# Mutating a minibinder against Sedimentisphaera adenylate kinase

A site crowded with charges of both signs poses an awkward chemical problem: a side chain that pairs with one residue may repel the next, and any charge that is buried must give up its water. Adenylate kinase from Sedimentisphaera presented such a surface, with small hydrophobic patches among its acidic and basic groups. All structures and binding effects described here were computed, and none was measured in an experiment.

Target sequence: MIVILVGPPGAGKGTQCKKLVEQFDMKHLSSGDIFRSEIAGKTDLGQKAKQHIDKGELVPDELVIDMMISAVKNADYNCILDGFPRTLPQAEQLDKALEKENTKIDAVIELAVNDETVVQRISKRRVCPDCGAVYHLETMPPMQDGICDKCGSKIIQRDDDKREVVLERLETYHKMTEPIISHYKDASAAYIEIDGSQRPEAITNDIAQRLKEA

Starting 70-residue binder, with two helices flanked by loops: QFYYKYYKEKGLDKKEYKKIDKKFYKKKKKVRKKRKKAKKNKESKKIIEYYELLMFKYDQQLEFLDDVEV

Predicted structure:
């Protein structure tokens, strides 16, 4: 069973994929992790991707799809895709490649989180620029205000985490994701909408139950 | 910093991948400014959507840092 997971920035997709892997005999296929693994392993695909990255270029979708298909095959076609596809053209190209493997996307899971909840999750995030430690002013604050617990450096808010920028990222997310959901609904894939405002454990249990019923 | 974390764990050059990550972040900021200017100048819907696509693809490539557990 091949499943796509979508959700806005800050929805907790990676966390849910890790929990679902622990409960199901499925592989988590993160596009970011696949990229990193191919590059670090110096595979043919990884070297091609690195050439684009070194030039400051986006990696072409065709190359991403080749990496994803290789990973899906290695997962014995039993996996959750996270971070790809994120555009309709990417979804269409992925479907063509899966058809050549005599398979298809079986379900799309959307972690639904309202925009204000996303803004609050992201805008209260702080990061240490020196060691990369991550904090949340409400749920995971540093011991001393504005100071990294690990290295004592001043923690900062990234420009991308400011309310105005997060709202723009959400607008784009909704525009790009709606056509993907419609595409897979038309292709007879199951559509599973999950309330992403729940506690992480409740979200995981809800996903698990809905996948068993699909 | 998705590239930095993984490359550090695999013993790859921290400085080189931090430089690449910063380069993509700068490119994303430039595209965001172009989108704002295009909207203010009332440029075509197709041009505005092109910048939105680029921003979204840059986010996809930088995605790992956007998931913060609470």
């Amino acid at each position: 069973m091949i499943v796509i997971l979508v959700g806005p920035p800050g929805a907790g997709k990676g966390t849910q994929c890790k929990k679902l892997v622990e409960q199901f005999d499925m592989k988590h296929l993160s596009s970011g992790d696949i990229f990193r693994s191919e590059i670090a392993g110096k595979t043919d695909l990884g070297q091609k991707a690195k050439q684009h990255i070194d030039k400051g270029e986006l990696v072409p979708d065709e190359l991403v799809i080749d990496m994803m298909i290789s990973a899906v095959k290695n997962a014995d076609y039993n996996c959750i895709l996270d971070g790809f596809p994120r555009t309709l053209p990417q979804a269409e190209q992925l479907d063509k490649a899966l058809e050549k493997e005599n398979t298809k996307i079986d379900a799309v899971i959307e972690l639904a989180v309202n925009d204000e909840t996303v803004v609050q999750r992201i805008s209260k995030r702080r990061v240490c620029p020196d060691c990369g430690a991550v904090y949340h002013l409400e749920t995971m604050p540093p011991m001393q205000d504005g100071i990294c617990d690990k290295c004592g450096s001043k923690i900062i808010q990234r420009d991308d985490d400011k309310r105005e920028v997060v709202l723009e990222r959400l607008e784009t997310y909704h525009k790009m994701t709606e056509p993907i959901i419609s595409h897979y609904k038309d292709a007879s894939a199951a559509y599973i909408e999950i309330d992403g405002s729940q506690r992480p454990e409740a979200i995981t249990n809800d996903i698990a139950q809905r996948l068993k019923e699909a | 910093q998705f590239y930095y974390k993984y490359y550090k764990e695999k013993g790859l050059d921290k400085k080189e991948y931090k430089k690449i990550d910063k380069k993509f972040y700068k490119k994303k900021k430039k595209v965001r400014k172009k989108r704002k200017k295009a909207k203010k100048n009332k440029e075509s819907k197709k041009i505005i959507e092109y910048y939105e696509l680029l921003m979204f693809k840059y986010d996809q490539q930088l995605e790992f840092l956007d998931d913060v557990e609470v």

Every mutation was made in the binder, and each mutant was compared with the best design so far, initially the starting design.

## R35H/E49L

R35H/E49L left predicted binding about the same and was not kept. In the binder's first helix, R35 had formed a salt bridge with target E171 while lying near the like-charged K175. Histidine gave up both the attraction and the repulsion, which may have cancelled. Position 49, in the second helix, only grazed target M176 with either side chain.

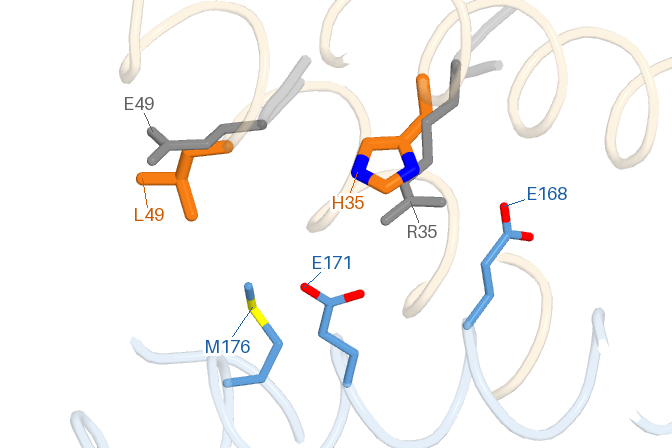
R35H/E49L near target E168, E171 and M176, with old side chains in gray, new ones in orange and target residues in blue. Only one of the repeated predictions is pictured each time, with dashes for its possible hydrogen bonds; the description keeps to bonds found in a majority of the models.

## K28V/R32E

With K28V/R32E, predicted affinity fell, and the mutant was dropped. On the first helix, K28 had paired with target D160, and R32 with target E168 while resting against V165. The mutant could not be placed reliably, so its contacts were unknown. Removing positive charges and adding a negative one beside these acids plausibly hurt.

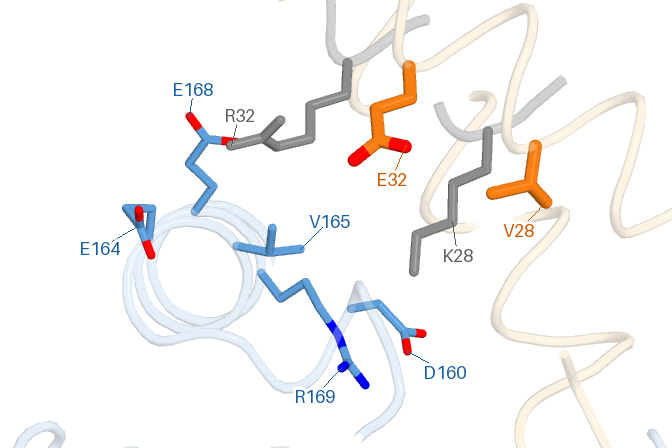
K28V/R32E with target D160, E164, V165, E168 and R169.

## K18R/R32S

The modelled interaction got weaker with K18R/R32S, which was discarded. K18, in the first helix, had only brushed target P129, whereas arginine lay against target D130 and hydrogen-bonded to its backbone. Serine at 32, however, lost the salt bridge to target E168 and the contact with V165. That loss may have outweighed the gain.

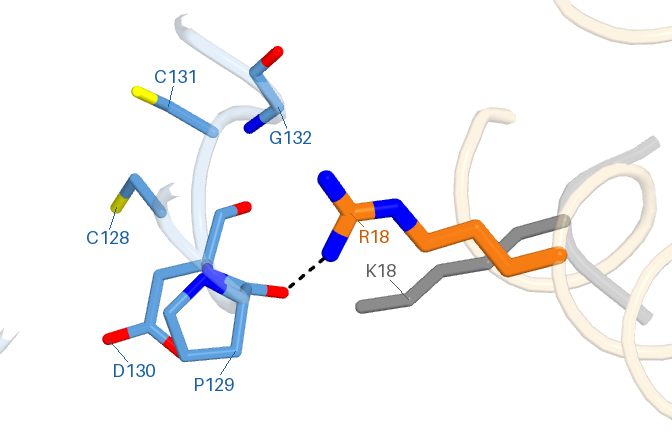
K18R beside target P129, D130 and neighbouring loop residues.

## R32M/L65E

R32M/L65E made little difference to predicted affinity and was not adopted. Methionine could not form the salt bridge, but it retained target V165 and reached D160 in a shifted pose, suggesting that a long nonpolar chain could stand in for arginine. At the end of the second helix, L65 had made no lasting contact, and glutamate merely skimmed target R125.

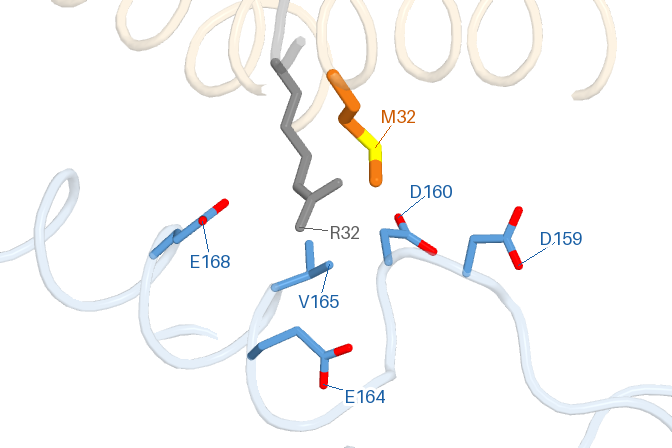
R32M among target D159, D160, E164, V165 and E168.

## R32Q/D67N

Predicted binding was weaker for R32Q/D67N, so it was set aside. Glutamine at 32 held neither target V165 nor E168, and the salt bridges from binder K29 and R35 also disappeared. In the C-terminal loop, asparagine lost D67's faint contacts with target G10 and R125. Position 32 seemed to need either positive charge or nonpolar reach, although it was never mutated alone.

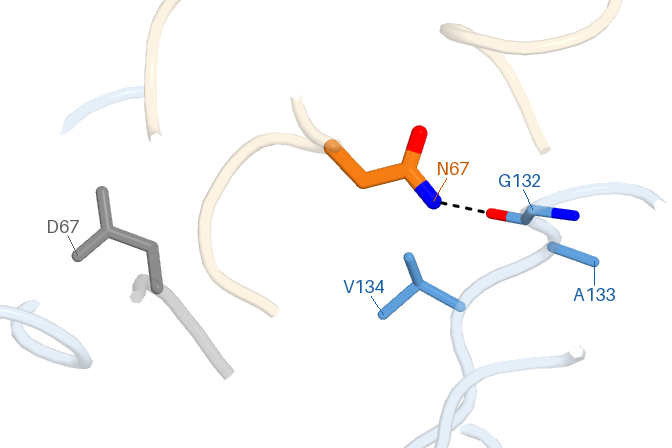
D67N near target G132, A133 and V134, with the old binder superimposed on the new pose.

## F2I

Predicted affinity held steady with F2I, and the starting design remained the best so far. In the N-terminal loop, phenylalanine had leaned on target R36, while isoleucine settled against target M140. The easy change of partner suggested a mobile end with no fixed pocket.

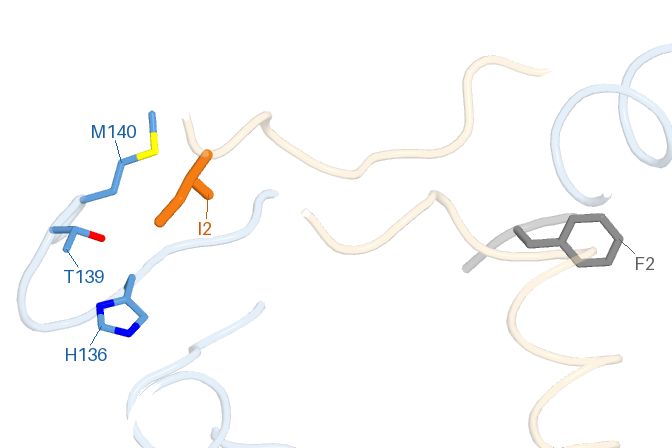
F2I with target H136, T139 and M140, the old binder overlaid on the new pose.

## K10L

K10L made predicted binding stronger and became the best design so far. This N-terminal loop position moved from target A40 to I39, a hydrophobic partner well suited to leucine. The binder also repositioned: its E9 formed a backbone hydrogen bond with target A40, its Y3 reached target G132, and its E16 no longer crowded the like-charged target D54. The gain probably reflected this resettling as well as the new nonpolar contact.

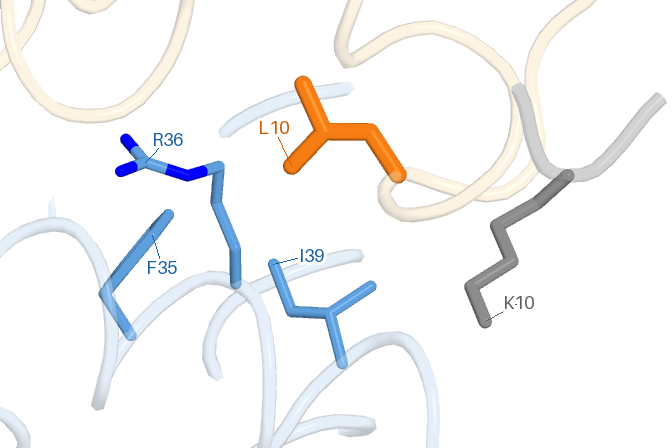
K10L beside target F35, R36 and I39, the old binder overlaid on the new pose.

## Y6E/K57E

Y6E/K57E lowered predicted affinity relative to the K10L design and was not kept. Glutamate at loop position 6 lost the tyrosine's contact with target R36. In the second helix, K57 had touched target L58 and paired with D61, whereas glutamate paired with target R86 in an altered pose. The new salt bridge apparently did not repay the losses.

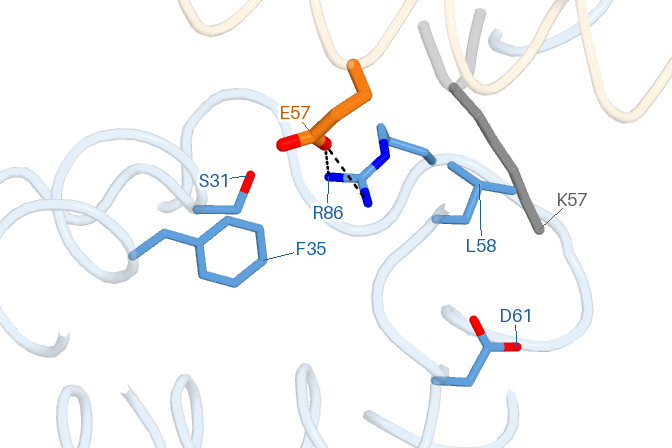
K57E with target S31, F35, L58, D61 and R86.

## K57H

Predicted binding was weaker with K57H, which was also dropped. Histidine kept the contact with target L58 but not the salt bridge to D61, and binder L65 and V68 lost contacts too. Both replacements for K57 had broken the pairing with target D61, pointing to a preference for a long, positive side chain.

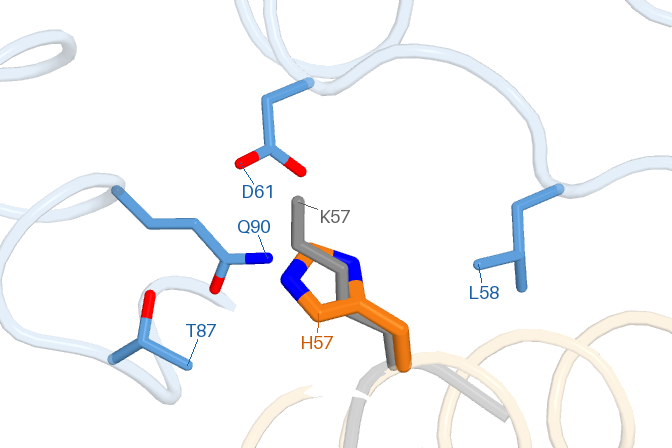
K57H among target L58, D61, T87 and Q90.

## Q61D

The modelled interaction weakened with Q61D, and the glutamine stayed. From the second helix, it had rested against target L58 and hydrogen-bonded to the backbone of V59. Aspartate, shorter and unable to donate a hydrogen bond, traded both for a salt bridge with target R86 as the binder moved. A neutral donor seemed the better match for this stretch of backbone.

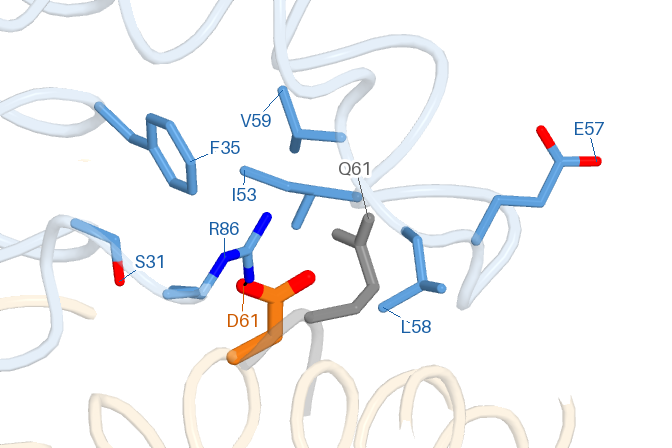
Q61D with target E57, L58, V59, R86 and nearby residues.

## F2L/E63N

For F2L/E63N, predicted affinity fell, and neither mutation was carried forward. In the K10L design, F2 had lain against target G132, A133 and K150, but leucine scarcely reached target P129. Asparagine in the second helix lost E63's salt bridge to target R86 and its backbone hydrogen bond to R36. The earlier tolerance of F2I made E63N the likelier cause, though it was not isolated.

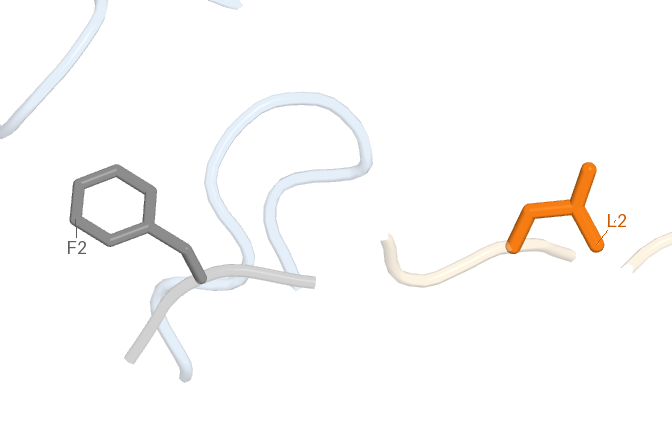
F2L with the old binder overlaid on the new pose and no target residue near enough to draw.

## I20R

I20R made predicted binding far weaker and was discarded. I20, in the first helix, had sat against target I53. Arginine kept that contact and added a salt bridge and a hydrogen bond to the backbone of target D54, yet binder Y3, E9 and K23 lost interactions that had arrived with K10L. The larger, charged side chain may have unsettled its surroundings, but the contacts did not fully explain so large a drop.

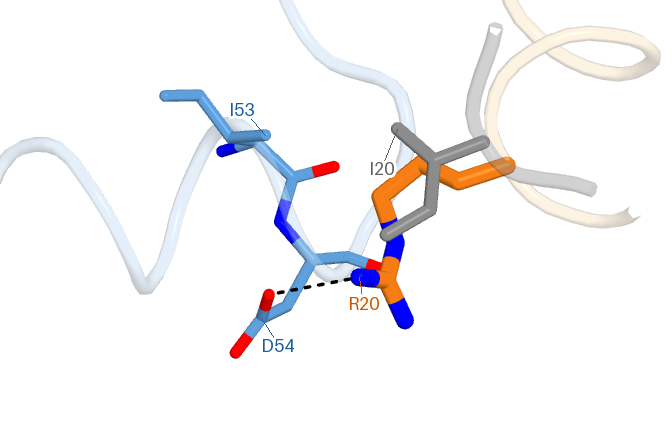
I20R against target I53 and D54.

## L12Y/V70Y

Predicted affinity rose with L12Y/V70Y, which joined K10L in the best design so far. In the N-terminal loop, Y12 kept leucine's contact with target K50, added I53 and hydrogen-bonded to D54. At the C-terminus, V70 had touched target R121, R125 and H136. Y70 instead lay against target R158 and hydrogen-bonded to it, while its backbone engaged R169. Tyrosine's ring and hydroxyl plausibly suited both mixed surfaces, but neither mutation could be credited alone.

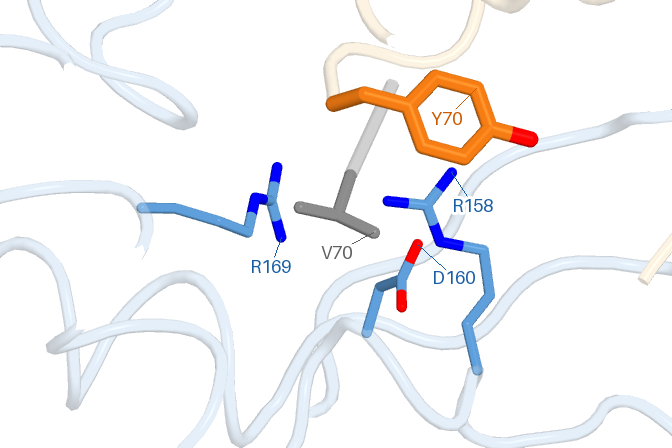
V70Y with target R158, D160 and R169, the old binder overlaid on the new pose.

## E49R

E49R left the modelled interaction essentially unchanged and was not kept. Arginine, like glutamate and leucine before it, made only glancing contact with target M176. This second-helix position appeared too peripheral for its charge to matter.

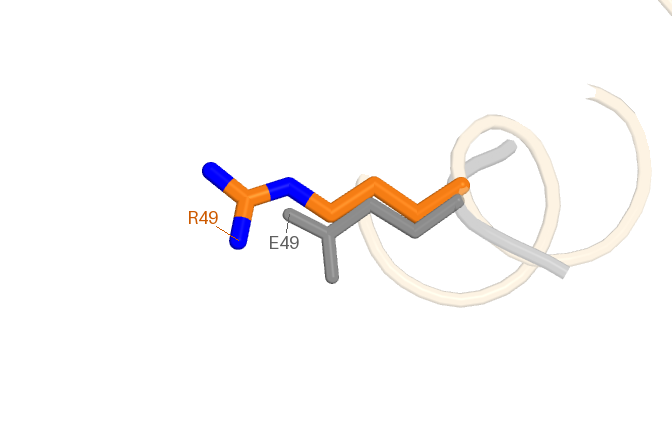
E49R, with no target residue close enough to be shown.

## Y4V

With Y4V, predicted binding stayed level, and the tyrosine was retained. Valine lost this N-terminal position's contact with target D130. That contact probably contributed little, or was offset as binder K57 regained its hold on target L58.

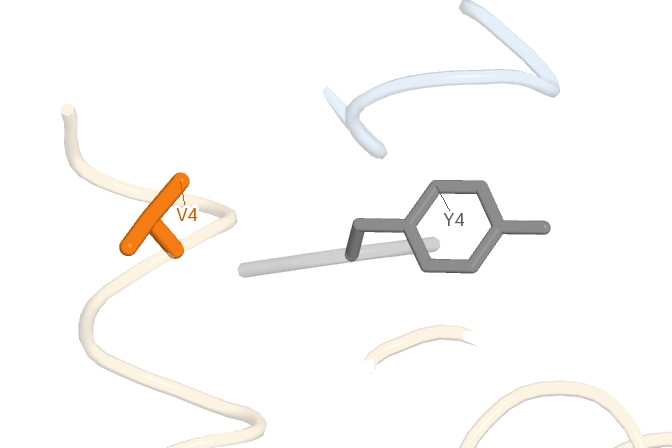
Y4V with the old binder overlaid on the new pose and no target residue within drawing range.

## Q60M

Q60M had no clear effect on predicted affinity and was not adopted. From the second helix, glutamine had hydrogen-bonded to target Q90 and the backbone of G83. Methionine lost those bonds but stayed against target R86 and added F84, so nonpolar contact may have made up for the polar interactions.

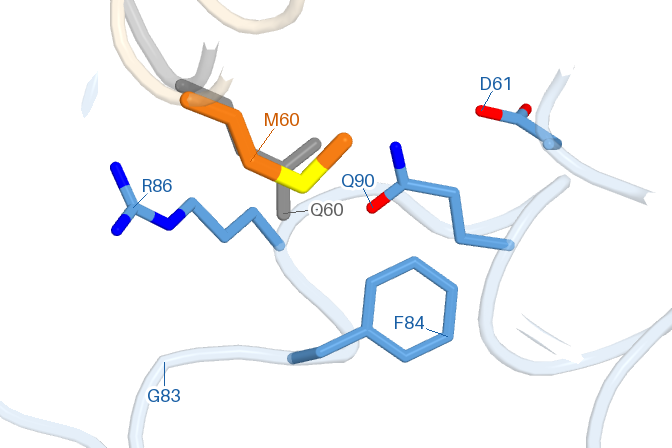
Q60M among target D61, G83, F84, R86 and Q90.

## The final design

The best design overall carried K10L/L12Y/V70Y. Its predicted binding was far stronger than that of the starting design, and its interface was modelled with confidence.

Final sequence: QFYYKYYKELGYDKKEYKKIDKKFYKKKKKVRKKRKKAKKNKESKKIIEYYELLMFKYDQQLEFLDDVEY

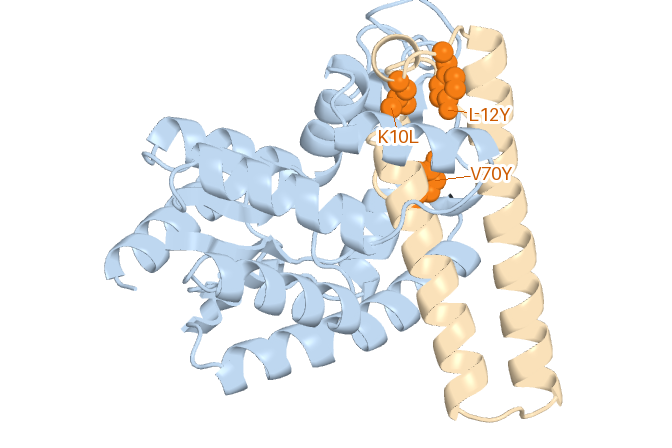
The final complex, with the target in pale blue, the binder in pale orange and side chains that differ from the start as orange spheres.

## What the predictions favor at this site

The predictions favored a second helix that met the target's specific polar groups: a positive side chain at binder 57 for target D61, a neutral donor at 61 for the backbone of target V59, and probably an acid at 63 for target R86. Binder L53, F56 and F64 provided extensive nonpolar contact, though none was mutated.

On the first helix, binder K28 and R32 matched target D160 and E168, with methionine a possible substitute at 32, and isoleucine was much preferred to arginine at 20. The predicted gains came from the terminal loops: leucine at binder 10 against target I39, and tyrosines at 12 and 70, tested together, beside target I53, D54 and R158. Binder positions 4, 49 and 60 tolerated the changes tried.

The predictions argued against acids at binder 57 or 61, acidic or neutral polar residues at 32, and arginine at 20. A new salt bridge was no guarantee of stronger predicted binding when established contacts were lost along with it.